# Fitting a minibinder to Pseudomonas aeruginosa inorganic pyrophosphatase

The surface in question on Pseudomonas aeruginosa inorganic pyrophosphatase was part helix and part loop. The helical portion mixed leucines with polar side chains, while the neighbouring loops were rich in prolines and aromatic rings. A 66-residue minibinder covered it with two helices. All structures and outcomes here were computational predictions, and none was measured in the lab.

Target sequence: MSYSKIPAGKDLPNDIYVAIEIPANHAPIKYEIDKDTDCLFVDRFMATPMFYPANYGFIPNTLADDGDPLDVLVVTPYPVAPGSVIRARPVGVLHMTDEAGGDAKLIAVPHDKLSVLYKDVKEYTDLPALLLEQIKHFFENYKDLEKGKWVKVEGWGNADAARAEITKAVAAFQK

Starting binder: SKAAHLRRFLAYLRGFMREARRKARSAGSPFDAIQYAGIYRNARNNYRYYRDYLREYLREEREAAR

Structure prediction before any mutation:
């Protein structure tokens, strides 16, 4: 399977495809899809063992400011298999700074054609406040025991901000 | 210290788990029930893993001190 053949979405920036690297509630193994081989590699065993609070992956054929594809958390009722591609809708973005500079993690839900369960979630604030706290806490702490690594969470952006990040990352990839 | 950090994190998770469980029990819709159950499971998985990690870390520290 080549992830470079997967479009960033069917109706950008209103929906996206997300290649899942780490399933929700997965043990503390950092998986990454290798760009050169399209294989799922074990990047590292995390020193701060935290289970990801949602499925974590990237939008194919996008370029974020850090030189990698745009990262997404996809909230689902059950974990999604690593290496799978899910069609999703953006509902927010979490902004942070880490040891490598500024970073953004999109928050998305399954596209309505996959599940009607999330049809009333238009903005990240429509998700439970406790889930938003859990996501923020995860990123604030998941690198705490890794030498030289840190994260400062800067705040949330709404769905329009998330769509703007998608539009920017798609355009940056095409240049 | 690593042990102190892990103990603080476990204390946070205990409180978070209590709140998540309370919301799951009082959920007024299937959507909320599903969400809070998942939130609780994530916190419980982290709690159990950190607890076991800390136990093993402290055991290894005691062995190394001999």
């Amino acid at each position: 399977m080549s992830y470079s053949k997967i479009p960033a979405g069917k109706d950008l920036p209103n929906d996206i495809y997300v290649a899942i690297e780490i399933p929700a509630n997965h043990a503390p193994i950092k998986y990454e899809i290798d760009k050169d081989t399209d294989c799922l590699f074990v990047d590292r065993f995390m020193a701060t063992p935290m289970f990801y609070p949602a499925n974590y992956g990237f939008i194919p054929n996008t370029l974020a400011d850090d030189g990698d594809p745009l990262d997404v958390l996809v909230v689902t009722p059950y974990p999604v298999a690593p290496g799978s591609v899910i069609r999703a809708r953006p509902v927010g973005v979490l902004h942070m700074t880490d040891e490598a500079g500024g970073d953004a993690k999109l928050i998305a839900v399954p596209h309505d054609k996959l599940s009607v369960l999330y049809k009333d979630v238009k903005e990240y604030t429509d998700l439970p406040a406790l889930l938003l706290e859990q996501i923020k806490h995860f990123f604030e702490n998941y690198k705490d025991l890794e030498k030289g690594k840190w994260v400062k969470v800067e705040g949330w952006g709404n769905a329009d901000a998330a769509r703007a990040e998608i539009t920017k990352a798609v355009a940056a990839f095409q240049k | 210290s690593k042990a102190a950090h892990l103990r603080r994190f476990l204390a946070y998770l205990r409180g978070f788990m209590r709140e998540a469980r309370r919301k799951a029990r009082s959920a007024g819709s299937p959507f909320d029930a599903i969400q809070y159950a998942g939130i609780y499971r994530n916190a419980r998985n982290n709690y159990r893993y950190y607890r076991d990690y800390l136990r093993e870390y402290l055991r290894e520290e005691r062995e190394a001190a001999r």

In the starting model, the binder's first helix ran past target L130, E133, H137 and D144. Its second helix stretched from target L117 and Y118, across Q134, to the loop spanning P49 to P53. Each round made several changes to the baseline, the top-scoring design up to that point.

## Round 1: H5F/F16L/I34L

H5F/F16L/I34L scored far below the baseline. Binder H5 had rested against target D144, F16 against L130, E133 and Q134, and I34 against P77 and L117. The changes removed a polar ring beside an acid and reshaped hydrophobic contacts on both helices. The variant could not be docked reliably, leaving its new contacts unknown.

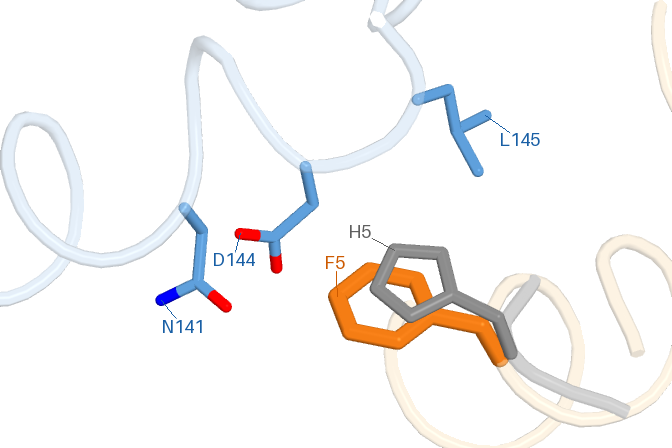
H5F overlaid on the baseline pose near target N141, D144 and L145, with the old side chain gray, the new one orange and target residues blue. Each close-up shows one of several predicted models, with close polar atoms joined by dashes; only those that persist from model to model count as bonds in the text.

## Round 2: F16H/Q35E/Y49A

This variant came in below the baseline. Histidine at binder position 16 reached only target L130, and alanine at 49 kept target P49 but gave up P28 and F51. Binder E35 preserved the glutamine's hydrogen bond to target Y118. Elsewhere, binder Y50 gained a hydrogen bond to target T48, while Y12 lost its bond to E133. Reduced coverage by the smaller side chains was a plausible cause.

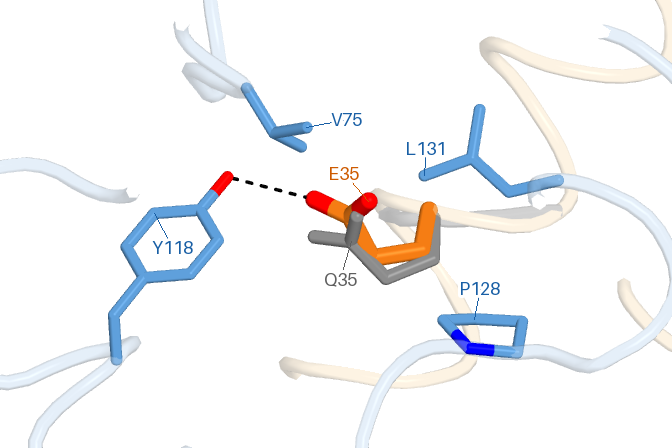
Q35E beside target V75, Y118, P128 and L131.

## Round 3: H5D/Y12R/A20L

Together, these changes scored far below the baseline. H5D put a negative charge beside target D144, inviting repulsion. Y12R replaced a ring that had touched target H137 and hydrogen-bonded to E133, and A20L added bulk at the edge of target L130. No dependable model of the complex emerged to show which mattered.

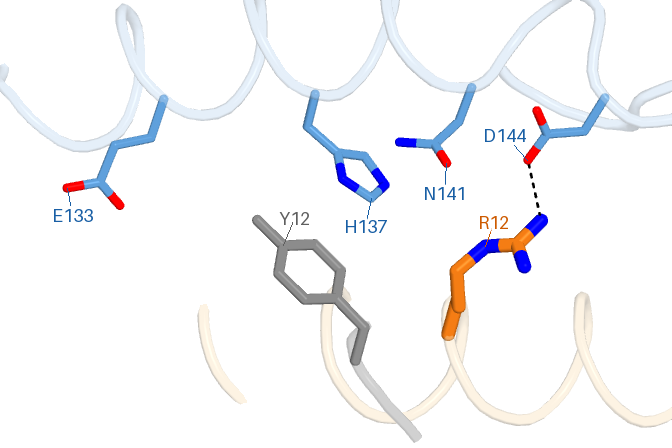
Y12R with target E133, H137, N141 and D144.

## Round 4: H5F/F9L/F16W

The score for H5F/F9L/F16W fell far below the baseline. Binder F5 added target L145 to its D144 contact, and W16 extended to target H137. But L9 only grazed H137, where phenylalanine had covered target M50, H137 and N141. Binder Y12 also lost its hydrogen bond to target E133, and I39 lost touch with P128. Wider reach in some places apparently failed to cover the losses in others.

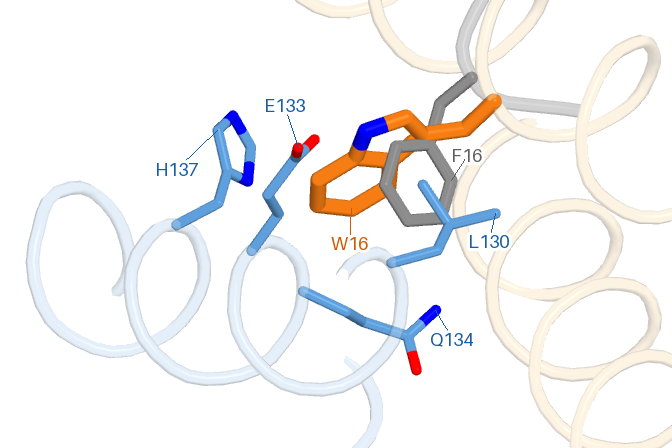
F16W against target L130, E133, Q134 and H137.

## Round 5: L6Y/Y12A/N42F/Y49I

This combination landed far below the baseline. Binder N42 had hydrogen-bonded to target N25 and Q134 and to the backbone of F51 and Y52, which a phenylalanine side chain cannot do. Y12A and Y49I removed rings from target H137 and F51 respectively, while L6Y enlarged a marginal contact with target L145. The variant's placement was too uncertain to interpret.

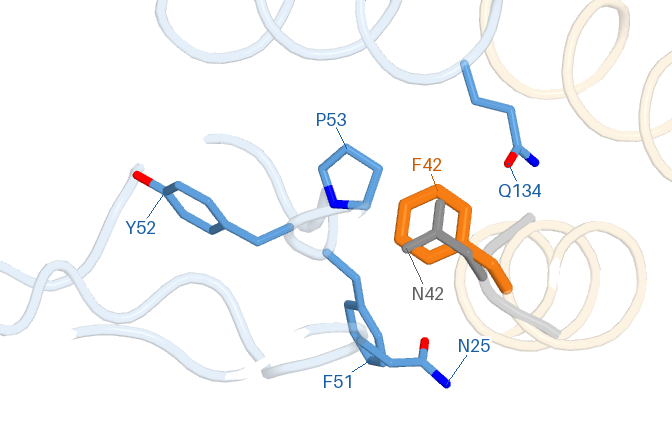
N42F among target N25, F51, Y52, P53 and Q134.

## Round 6: Y12F/N45L/Y50F

Y12F/N45L/Y50F scored above the baseline and took its place. Binder L45 kept the asparagine's contact with target F51 and added N25, and leucine plausibly suited that aromatic neighbour better. F50 stayed against target P49 and M50, a nonpolar pair with little need for a hydroxyl. F12 held on to target H137 but gave up the hydrogen bond to E133, so that bond appeared dispensable. Binder I39 also traded side-chain contact with target P128 for Q134. No single change could be credited.

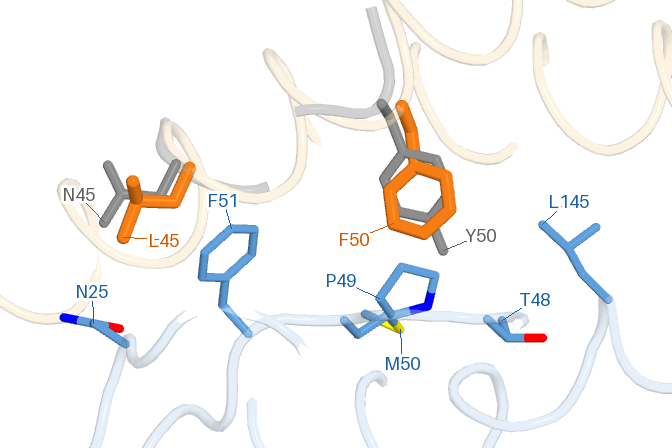
Y50F and N45L with target N25, T48, P49, M50, F51 and L145.

## Round 7: F12K/I39W/Y53I

These changes scored far below the new baseline. Binder I39 had nestled against target L130, L131 and Q134, where tryptophan may have been too bulky. F12K took a ring away from target H137, and Y53I took another from target L145. Crowding remained a guess, since the variant had no trustworthy binding pose.

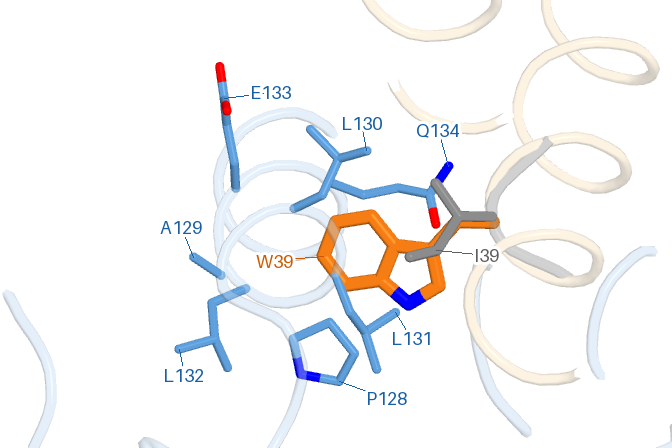
I39W overlaid on the baseline pose beside target P128 through Q134.

## Round 8: F12L/F16A/A20V/Y49M

The result was far below the baseline. Neither L12 nor A16 on the binder kept a steady hold on the target, where the phenylalanines had covered H137 and the L130, E133 and Q134 patch. Binder V20 and K23 picked up target L130, and M49 matched the tyrosine's contacts with target P49 and F51. However, binder F9 lost target N141, Y36 lost L130, and N42 lost its hydrogen bond to Q134. The smaller side chains at 12 and 16 probably left gaps along the target helix.

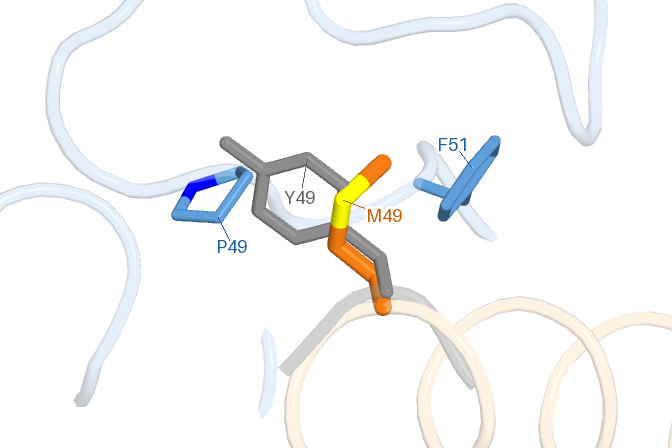
Y49M next to target P49 and F51.

## Round 9: L13T/F16L/I39A/N42D

L13T/F16L/I39A/N42D also scored far below the baseline. F16L and I39A both trimmed side chains that had met target L130, while L13T altered a glancing contact with target H137. Aspartate at binder position 42 matched asparagine in size but could not donate hydrogen bonds to the target's backbone carbonyls. That was a possible liability, though the prediction settled on no clear arrangement.

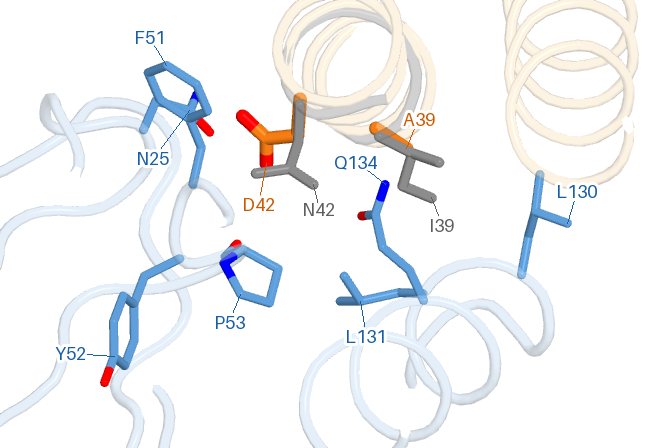
N42D and I39A overlaid on the baseline pose near target N25, F51, Y52, P53, L130, L131 and Q134.

## Round 10: F16R/R41K/L45D

This trio ranked far below the baseline. F16R brought charge to a contact with target L130, and L45D did the same beside target F51. R41K was milder, at a position that only brushed target N25 and P77. Charges against hydrophobic surface may have been costly, but the new contacts could not be modelled with confidence.

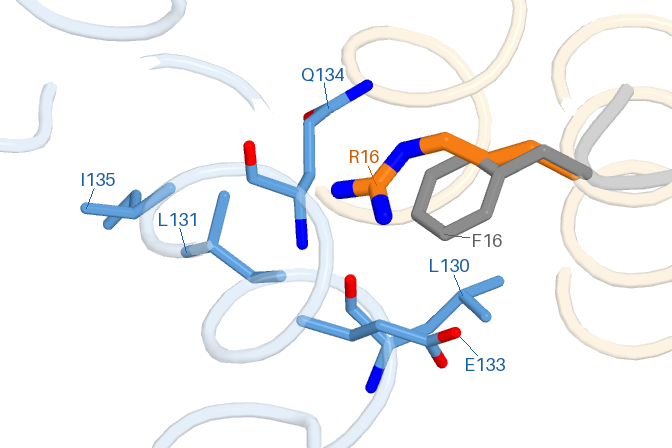
F16R overlaid on the baseline pose by target L130, L131, E133, Q134 and I135.

## Round 11: F31L/I34V/Q35D

Shortening these side chains left the score far below the baseline. Binder L31 still touched target L117 and Y118 but no longer reached V121, while V34 retained target P77 and L117. D35 stayed beside target P128 but lost the hydrogen bond to Y118. Since glutamate had kept that bond in round 2, length seemed to matter for making it.

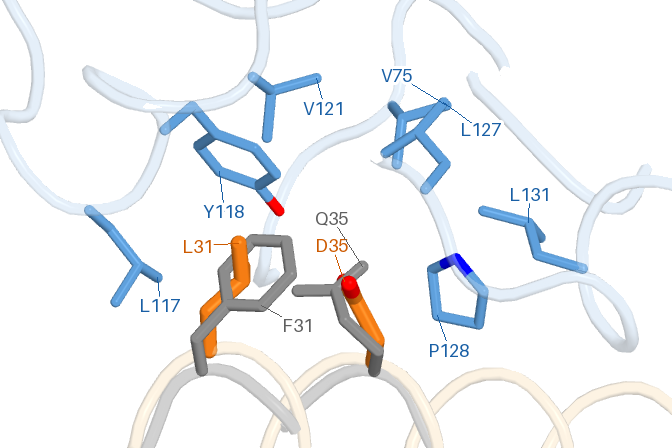
F31L and Q35D with target V75, L117, Y118, V121, L127, P128 and L131.

## Round 12: H5Y/A20M/I39Q/L45Y

Here the score dropped far below the baseline. Binder H5 had been hydrogen-bonded to target D144, and tyrosine moved the donor group farther out. I39Q placed a polar amide by target L130 and L131, while A20M and L45Y added bulk near target L130 and F51 respectively. With the docking unresolved, none could be singled out.

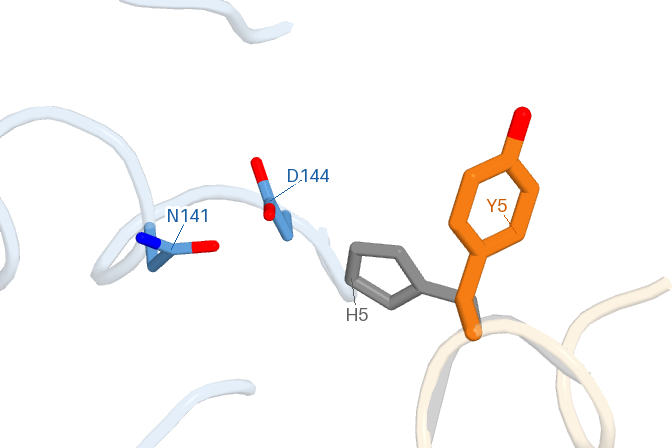
H5Y overlaid on the baseline pose near target N141 and D144.

## Round 13: Y36E/R41Q/N42Y/Y49H

This set finished far below the baseline. N42Y substituted a large ring for the compact amide linking target N25, F51, Y52 and Q134. Y36E put an acid by target P128 and L130, Y49H shrank the ring against target P49 and F51, and R41Q neutralized a peripheral charge. Disrupted hydrogen bonding was a reasonable suspect, although no reliable structure supported it.

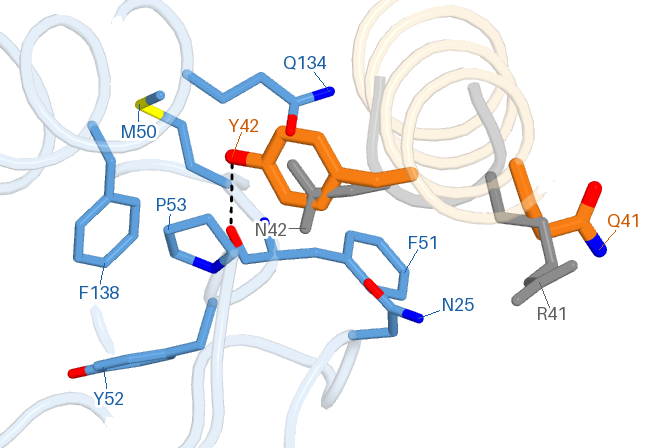
N42Y and R41Q with target N25, M50, F51, Y52, P53, Q134 and F138.

## Round 14: H5N/I39M/N46Y

H5N/I39M/N46Y came out far below the baseline. Binder N46 had touched target M50 and F51 and hydrogen-bonded to the F51 backbone, a close approach that tyrosine would struggle to copy. H5N shortened the partner of target D144, and I39M swapped a branched side chain for a flexible one by target L130 and L131. Where the variant would sit remained unclear.

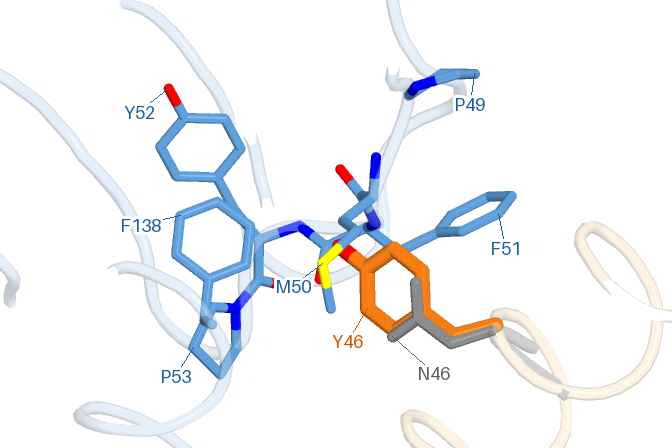
N46Y overlaid on the baseline pose beside target P49 through P53 and F138.

## Round 15: F16Y/N46A/Y49F

These substitutions scored far below the baseline. F16Y added a hydroxyl near target L130, E133 and Q134, and Y49F removed one near target P49 and F51. N46A deleted the amide that had bonded to the target's F51 backbone. That looked like the biggest chemical loss, but it was not tested alone and the predicted complex was unreliable.

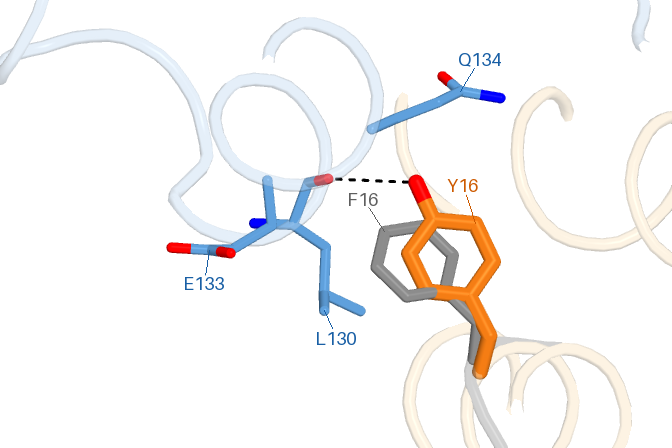
F16Y alongside target L130, E133 and Q134.

## Round 16: F9E/P30R/R41E/Y53W

F9E/P30R/R41E/Y53W rose above the baseline and was carried forward. Binder E9 gave up the phenylalanine's contacts with target M50 and N141 but formed a hydrogen bond to H137. Leucine in round 4 had offered neither the ring's coverage nor such a bond. The broader ring of binder W53 kept target L145 and added P49.

Binder R30, replacing a proline with no steady contact, just grazed target L117. E41, like the arginine before it, only skimmed target N25, and binder H5 lost its hydrogen bond to target D144. E9 and W53 offered the most visible explanations, but their contributions were not separated.

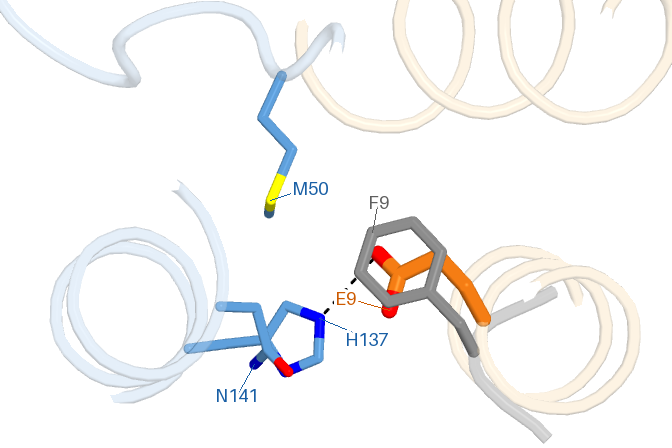
F9E with target M50, H137 and N141.

## Round 17: K2L/A43M/N46L

Against the updated baseline, this variant scored far below. Leucine at binder position 46 resembled asparagine in size but could not hydrogen-bond to the target's F51 backbone. A43M added bulk at the fringe of target Q134, and K2L changed a residue with no steady contact. No convincing pose was found, but the result fitted the idea that position 46 needed a small polar group.

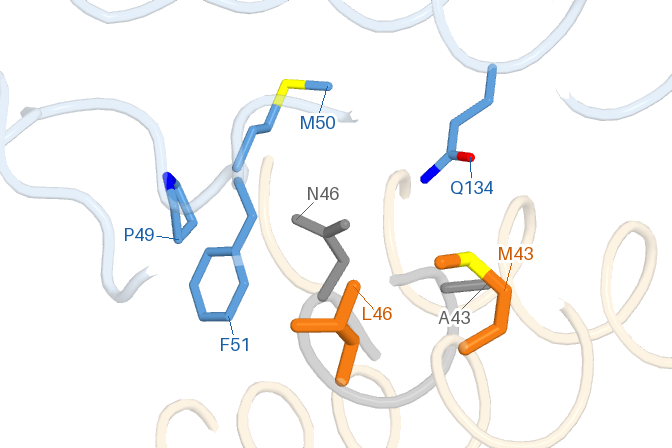
N46L and A43M near target P49, M50, F51 and Q134.

## Round 18: F12R/F16W/Q35L/N42S

This design ended up far below the baseline. Binder R12 kept target H137, W16 added H137 and a hydrogen bond to E133, and I39 regained target P128. On the other side of the ledger, binder L35 lost the hydrogen bond to target Y118, and H5 lost contact with D144. S42 bonded only to target N25, abandoning Q134 and the F51 and Y52 backbone. Those losses probably outweighed the gains.

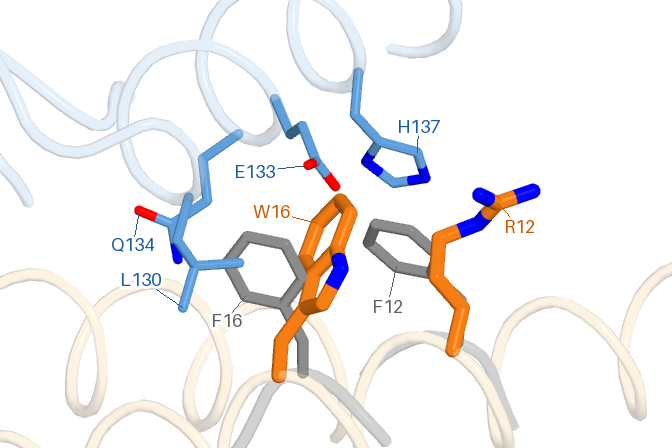
F16W and F12R against target L130, E133, Q134 and H137.

## The final design

The best design came from round 16 and carried F9E/Y12F/P30R/R41E/N45L/Y50F/Y53W. It scored above the starting binder, and its interface was predicted with confidence.

Final binder: SKAAHLRRELAFLRGFMREARRKARSAGSRFDAIQYAGIYENARLNYRYFRDWLREYLREEREAAR

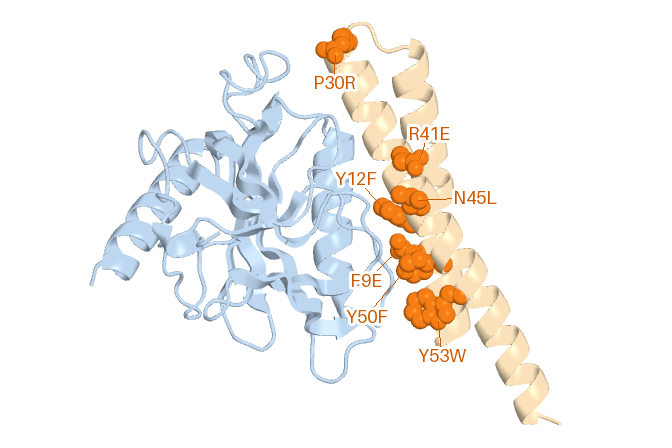
The whole final complex, with the target pale blue, the binder pale orange and side chains that differ from the start as orange spheres.

## What this target wants

Because changes always came in groups, these preferences were inferred from patterns. At the centre, the predictions favored asparagine at binder positions 42 and 46, both bonding to the target's F51 backbone, with N42 also reaching N25, Y52 and Q134. Every variant replacing either scored far below its baseline.

Around them, the predictions favored hydrophobic cover: binder F16, Y36 and I39 over target L130, and binder F31 and I34 by target L117. Binder L45, Y49, F50 and W53 lined the target's P49 to F51 loop. Target H137 was best served by binder F12 with E9 as a hydrogen-bond partner, Y118 by a long polar side chain such as binder Q35, and D144 by binder H5.

The predictions argued against shrinking the aromatic contacts, putting charges against target L130 or F51, or resizing binder F16 and I39. Above all, they favored keeping the central amides, even when a replacement offered more hydrophobic surface.